Engineer: The target is a bacterial anti-sigma factor antagonist: MELNTNLENDVLIIEIIGHLDTVTAPVYEKKMLELMADNQLFAADCSQLDYVSSSGLRVLLMTLKTITNKGGKFILYGLQEPVLEVFKICRFDNLFSIVADKEAALQQIND

The starting design is a 79-residue minibinder: PNDEEVEELQDEVSEVVERKLEAARNGGNREEVYEEILEELFGILIRVLDIDDGLLEFVLEIRLDIAEELKEIRRREKQ

The predicted pose of the binder on its target:
């Protein structure tokens, strides 16, 4: 799993690449804690996120909770169909803000 | 969160797990039961989110397991 970052107009773009699972979730968690200290607006590029386990979902939910508690926003975009189907069956689209692409995510944060 | 809140949520989750296992054994209207369980677990998920990380992960694991079974059921029905 790789986690790349890019700051665009006060929104931190987080590119999540590969698998978010029991092995990689702690790596994600540590990095996100560092980033949340200085940033409140996040958009996660999930277009190269191939797999999410229960451990992966937990750390994503904790990210949403922590950011929301600080008054920020956390938006997911570009989820691949296999992952998106599971999210919809599990009703996670009722918890996360999920949009199609980066442009939509940046527009929603500015709303 | 206190131990009493965690125990109450654990009991609710245990009841849901028992219903899932019974539905799997009986083979009846399994898809409908699983969909009802997912709705109930969503409510539990919201309540557990701020309380206990272990229970949260367990609830998420159950939801993913059911979601994969529903995908398989729906795939077979198309054949």

Where do they meet?

Analyst: The site is mostly helical. Target L57, L61, I89, C90, F92 and L95 offer a hydrophobic surface, alongside the polar S53, S54 and S55 and the positively charged R58, K65 and R91. The binder covers it with helices 2 and 3 and the loop between them. Every structure and every shift in binding here is a prediction, not a measurement.

Engineer: The first step is R63M, in binder helix 3. The arginine rests against target C90 and hydrogen-bonds to its backbone. What happens?

Analyst: The design is predicted to bind far more tightly and becomes the current lead. Methionine gives up the hydrogen bond, stays against target C90 and also reaches F92. A flexible, nonpolar side chain probably suits this hydrophobic patch better than a charged one.

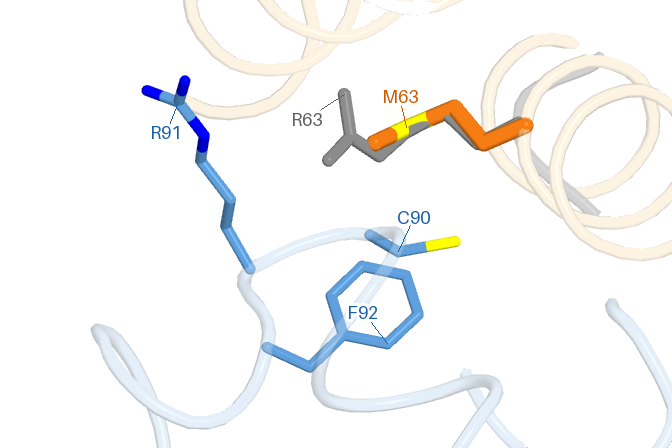
R63M, with the old side chain in gray, the new one in orange, and target C90, R91 and F92 in blue. Dashes in these pictures mark polar contacts in a single prediction; the text follows the consensus of the predictions, so the two can differ.

Engineer: Next come I46V, E61V and M63L. Binder I46, in helix 2, touches target L95, E61 grazes target S54, and M63 meets target C90 and F92.

Analyst: That combination is inferior by the score and is dropped. Binder V46 and V61 only brush their partners, L63 keeps target F92 but loses C90, and binder E57 leaves target S54. Shorter reach at 46 and 63 may loosen the packing, though no replacement is isolated.

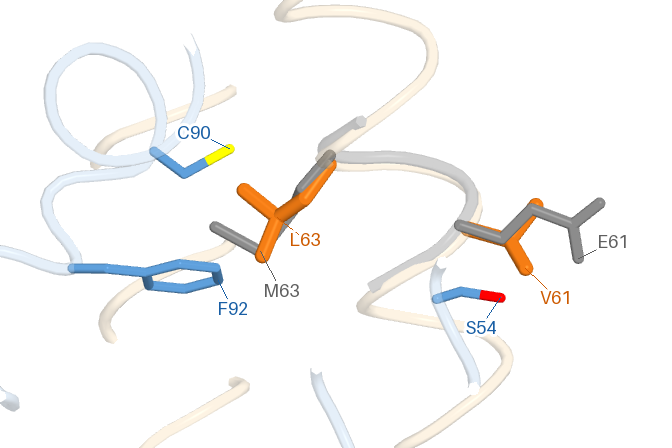
M63L and E61V beside target S54, C90 and F92.

Engineer: What about F42Y, in helix 2? The phenylalanine lies against target R91 and L95.

Analyst: Predicted binding hardly changes, so the current lead stays. Tyrosine has the same partners, which suggests that the ring does the work and the hydroxyl adds little.

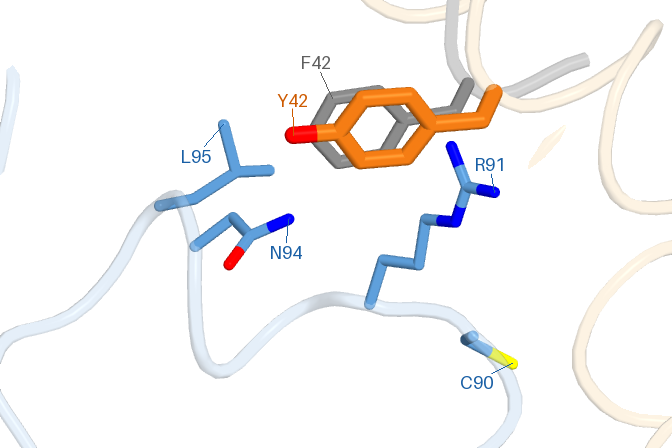
F42Y with target C90, R91, N94 and L95.

Engineer: Now L38E, E57T and E61L. Binder L38 touches target I89, and E61 skims target S54. Binder E57 sits against target S54 and S55, hydrogen-bonding to S55 and forming a salt bridge with R58.

Analyst: This design is predicted to bind far more weakly and is discarded. It has no reliable placement on the target, so its contacts are unknown. Putting a charge beside an isoleucine while removing a salt bridge could plausibly explain the loss.

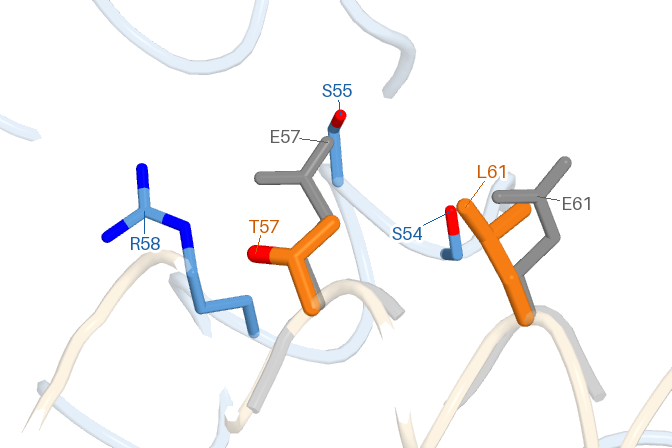
E57T and E61L near target S54, S55 and R58.

Engineer: How do D50Q, E57Y and L70W fare? Binder D50, in the loop, pairs with target K65. E57 has its bonds to target S55 and R58, and L70 only just reaches target I89.

Analyst: They are far inferior by the score, and none is kept. Binder W70 settles against target I89 and Y57 against target S55, but Q50 only grazes target K65. The salt bridges from 50 and 57 vanish along with the hydrogen bond, which probably outweighs the added packing.

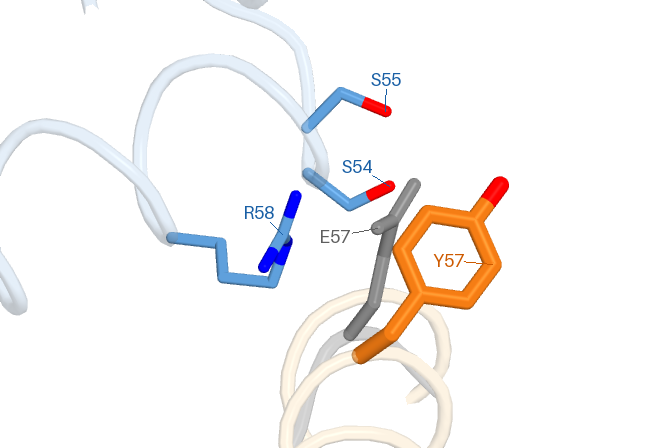
E57Y with target S54, S55 and R58.

Engineer: And K71Y? That lysine, late in helix 3, lies along target E85 and I89.

Analyst: It comes out level by the score and is not adopted. Tyrosine hydrogen-bonds to target E81 and touches P82 and E85, but leaves I89. The exchange seems to be an even one.

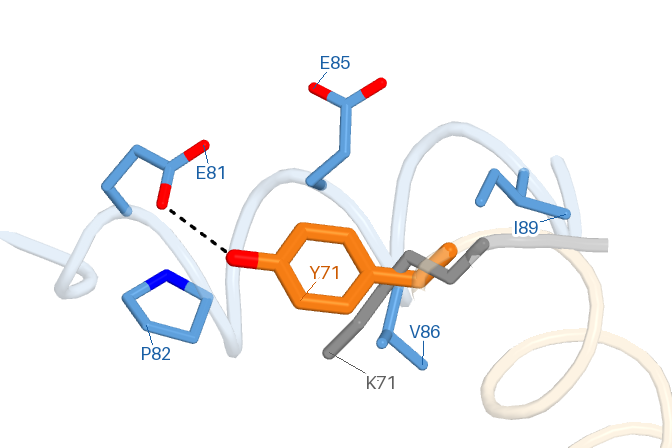
K71Y among target E81, P82, E85, V86 and I89.

Engineer: Take E57D, L60I and K71I together. Binder E57 bonds to target S55 and R58, and K71 meets target E85 and I89. Binder L60 nestles among target S54, L57, R58, L61 and F92.

Analyst: The result is predicted to bind more weakly, so the current lead stands. Binder D57 keeps the salt bridge but loses the target serines, I60 loses target F92, and I71 retains the lysine's partners. The shorter acid and the differently branched isoleucine at 60 may both fall short.

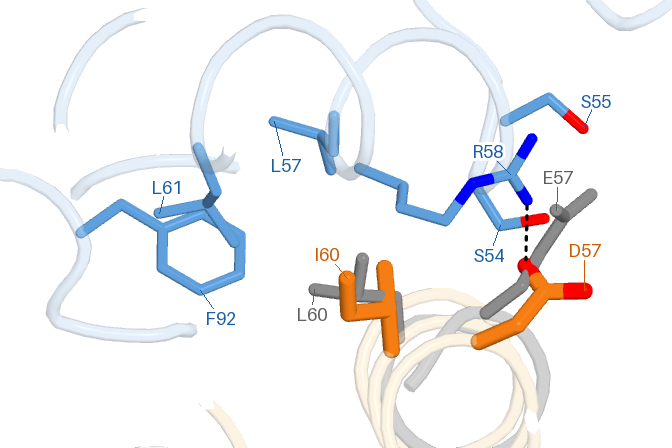
L60I and E57D with target S54, S55, L57, R58, L61 and F92.

Engineer: What of D50E, L60A and L64M? Binder D50 pairs with target K65, L60 fills that central spot, and L64, a helical turn along, touches target S53, S54 and L57.

Analyst: Predicted binding is about the same, and they are not carried forward. Binder E50 preserves the salt bridge. A60 touches only target L57, while M64 adds target V86 and F92. The longer methionine may make up for the packing that alanine gives away.

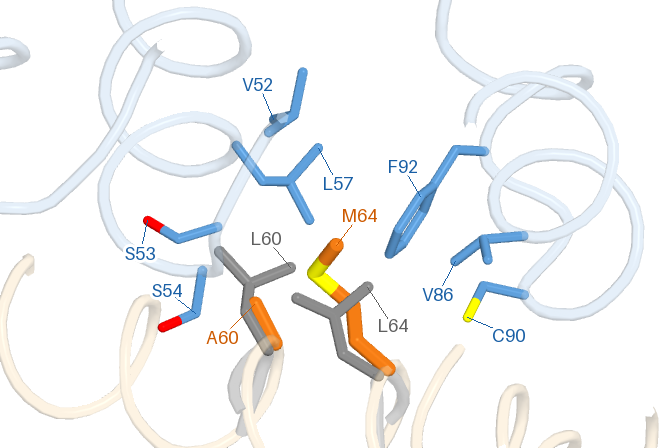
L64M and L60A with target V52, S53, S54, L57, V86, C90 and F92.

Engineer: The next step is L56W, early in helix 3, where leucine leans on target R58.

Analyst: It is predicted to bind much more weakly and is rejected. Tryptophan touches target L57 and R58, and contacts shift elsewhere. Binder E35 gains a salt bridge to target R91, for instance, but binder L38, L45 and E57 lose target I89, L61 and S54, respectively. The bulky ring may disturb how both helices sit.

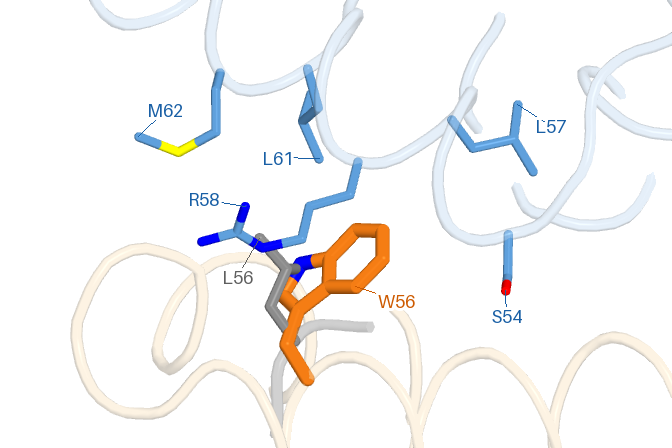
L56W beside target S54, L57, R58, L61 and M62.

Engineer: What does E39A do? In the current lead, this helix 2 glutamate rests on target R91.

Analyst: By the score it makes little difference, so glutamate stays. Alanine scarcely reaches target R91, while binder L49 picks up target M62. The glutamate's contact appears dispensable.

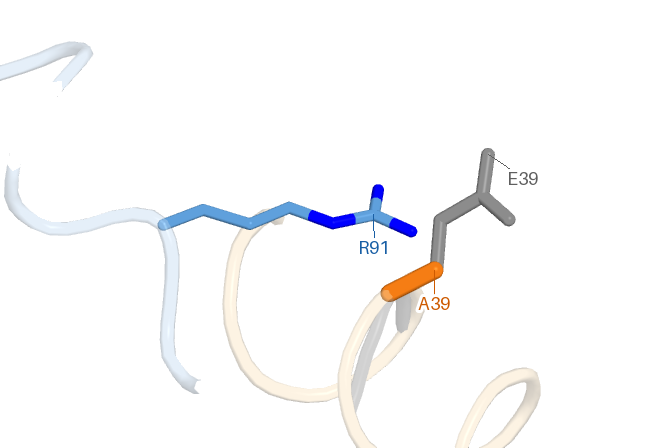
E39A next to target R91.

Engineer: Then L49P, E57D and E61S. Binder L49, at the end of helix 2, touches target L61. E57 bonds to target S55 and R58, and E61 brushes target S54.

Analyst: The set is inferior by the score and is left behind. The backbone of binder P49 hydrogen-bonds to target K65, and S61 remains marginal. D57 hydrogen-bonds to target S55 but loses the salt bridge. Aspartate seems too short to hold serine and arginine at once, and proline may also strain the helix.

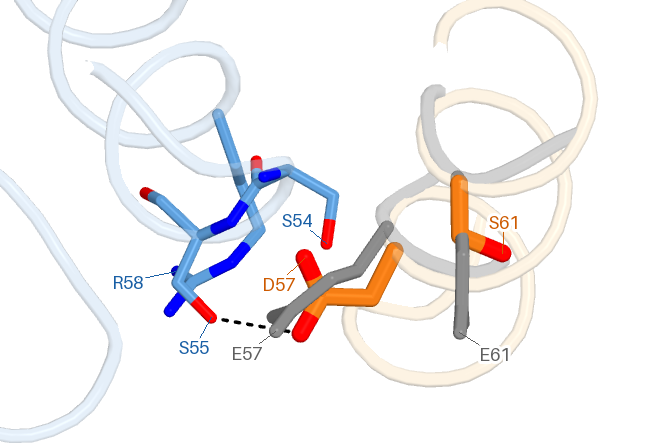
E57D and E61S near target S54, S55 and R58.

Engineer: How about F42E, L60Q and E61N? Binder F42 covers target R91 and L95, L60 sits by target L57, L61 and F92, and E61 skims target S54.

Analyst: This version is predicted to bind far more weakly and is set aside. Its bound arrangement is too uncertain to describe. The likely trouble is that polar side chains are costly to bury against a hydrophobic surface.

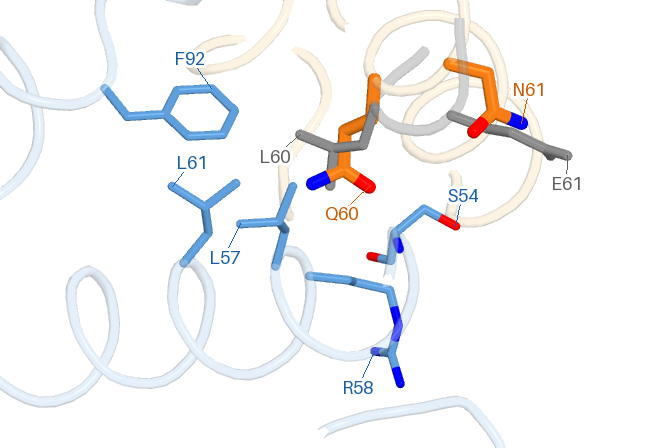
L60Q and E61N with target S54, L57, R58, L61 and F92.

Engineer: And K71I by itself, replacing the lysine that touches target E85 and I89?

Analyst: It roughly ties by the score, leaving the current lead in place. Isoleucine keeps the same neighbors, so the positive charge seems unnecessary. This also suggests that the earlier loss with K71I owes more to E57D or L60I.

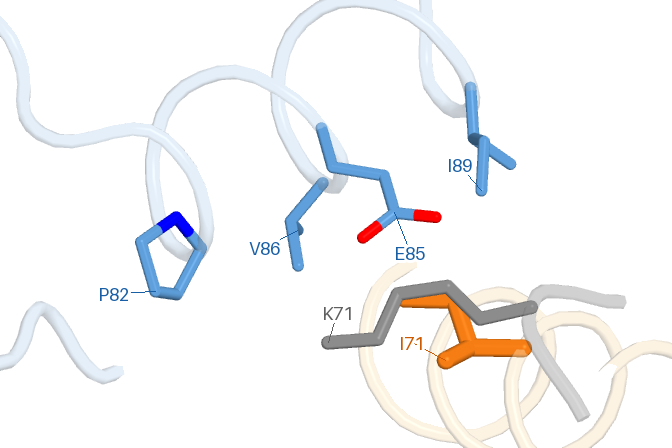
K71I beside target P82, E85, V86 and I89.

Engineer: What about D50E alone? The loop aspartate forms a salt bridge with target K65.

Analyst: Predicted binding is essentially unchanged, and aspartate is retained. Glutamate makes the same bridge, probably because the loop and the lysine can adjust to either length.

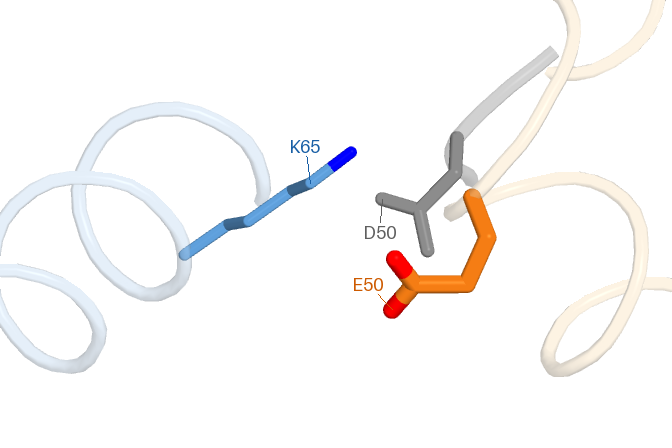
D50E facing target K65.

Engineer: Now F42Y, D53E and G54D. Binder F42 lies on target R91 and L95. At the start of helix 3, D53 forms a salt bridge with target R58, while G54 has no consistent partner.

Analyst: This design is predicted to bind more tightly and becomes the current lead, with all three kept. Binder Y42 has the same partners, and D54 still has none. E53 holds target R58 and adds M62, despite nearing the like charge of target E29. Binder L45 moves from target L61 to F92. Since F42Y alone is neutral, the gain may come from glutamate's reach or from a steadier helix without glycine, but these cannot be separated.

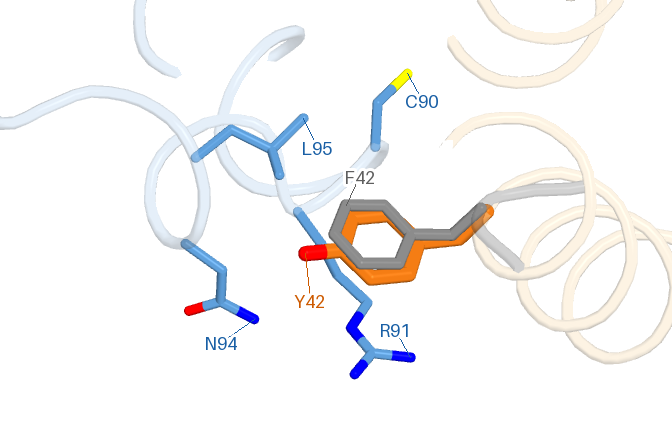
F42Y alongside target C90, R91, N94 and L95.

Engineer: From there, consider E61L, M63W and A67V in helix 3. Binder E61 grazes target S54, M63 meets target C90 and F92, and A67 touches target I89.

Analyst: They are far inferior by the score and are not kept. No dependable bound structure emerges. Larger side chains at 63 and 67 may crowd the helix away from the target.

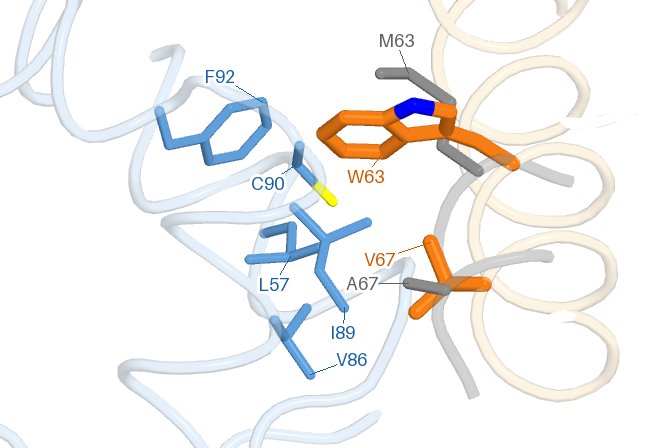
M63W and A67V with target L57, V86, I89, C90 and F92.

Engineer: What happens with I46L, where isoleucine contacts target L95?

Analyst: Predicted binding holds steady, so the current lead remains. Leucine only skims target L95, and binder L49 trades target L61 for a backbone hydrogen bond to K65. Close packing at 46 seems to matter little.

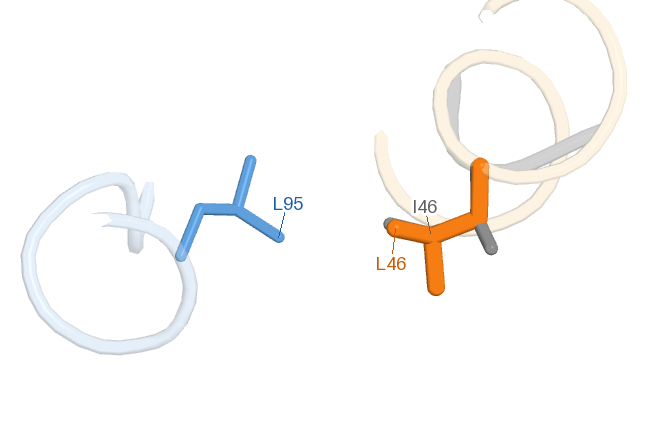
I46L next to target L95.

Engineer: And L49I, E57P and L64M? Binder L49 touches target L61, E57 engages target S54, S55 and R58, and L64 meets target S53, S54 and L57.

Analyst: Together they give a design predicted to bind more weakly, which is dropped. Binder I49 shifts to target K65, and M64 swaps target S53 for V86. P57 touches target R58 without glutamate's polar bonds, and binder E53 moves its salt bridge from target R58 to K65. Lost pairing with the arginine and a proline within helix 3 are plausible causes.

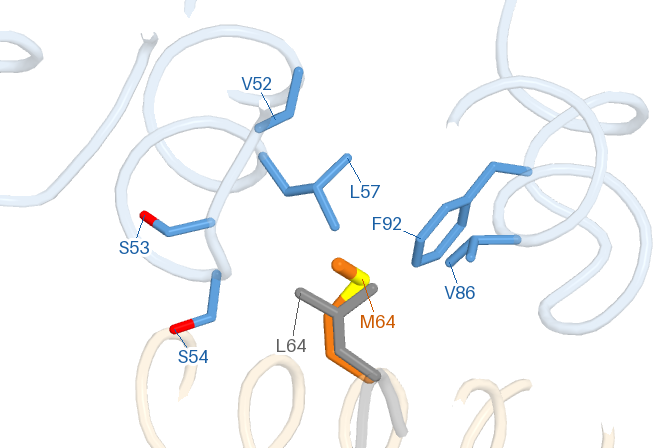
L64M among target V52, S53, S54, L57, V86 and F92.

Engineer: Which design is best overall?

Analyst: The one carrying F42Y, D53E, G54D and R63M: PNDEEVEELQDEVSEVVERKLEAARNGGNREEVYEEILEELYGILIRVLDIDEDLLEFVLEIMLDIAEELKEIRRREKQ

It is predicted to bind far more tightly than the start, with a confidently modelled interface.

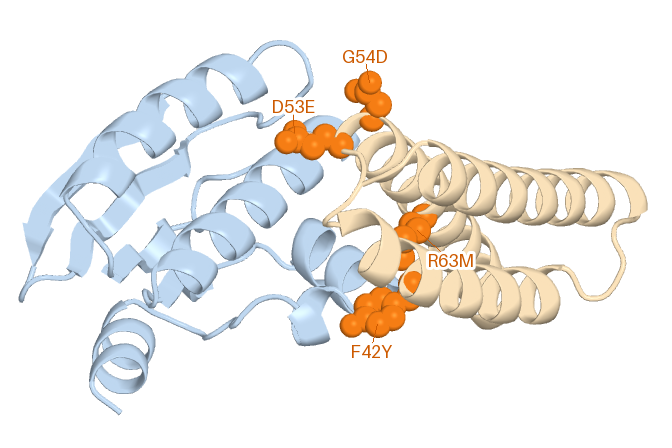
The final complex, with the target in pale blue, the binder in pale orange and the side chains changed by F42Y, D53E, G54D and R63M as orange spheres.

Engineer: So what does this target want from a binder?

Analyst: The predictions favor a nonpolar face on helix 3, with binder L60, M63 and L64 covering target L57, L61, C90 and F92, and a small A67 against target I89. Methionine at 63 is the only gain traced to a single replacement. On helix 2, either phenylalanine or tyrosine at 42 suits target R91 and L95.

Around that core, they favor acids: glutamates at binder 53 and 57 for target R58, and either acid at 50 for target K65. Every step replacing binder E57 is inferior by the score, though it is never changed alone. Binder 39, 46 and 71 are more forgiving, and alanine at 60 is tolerated alongside L64M and D50E.

The clearest thing to avoid is tryptophan at binder 56. The combined steps also argue, less directly, against extra bulk at 63 and 67, charged or strongly polar residues at 38, 42 and 60, and proline in the contacting helices.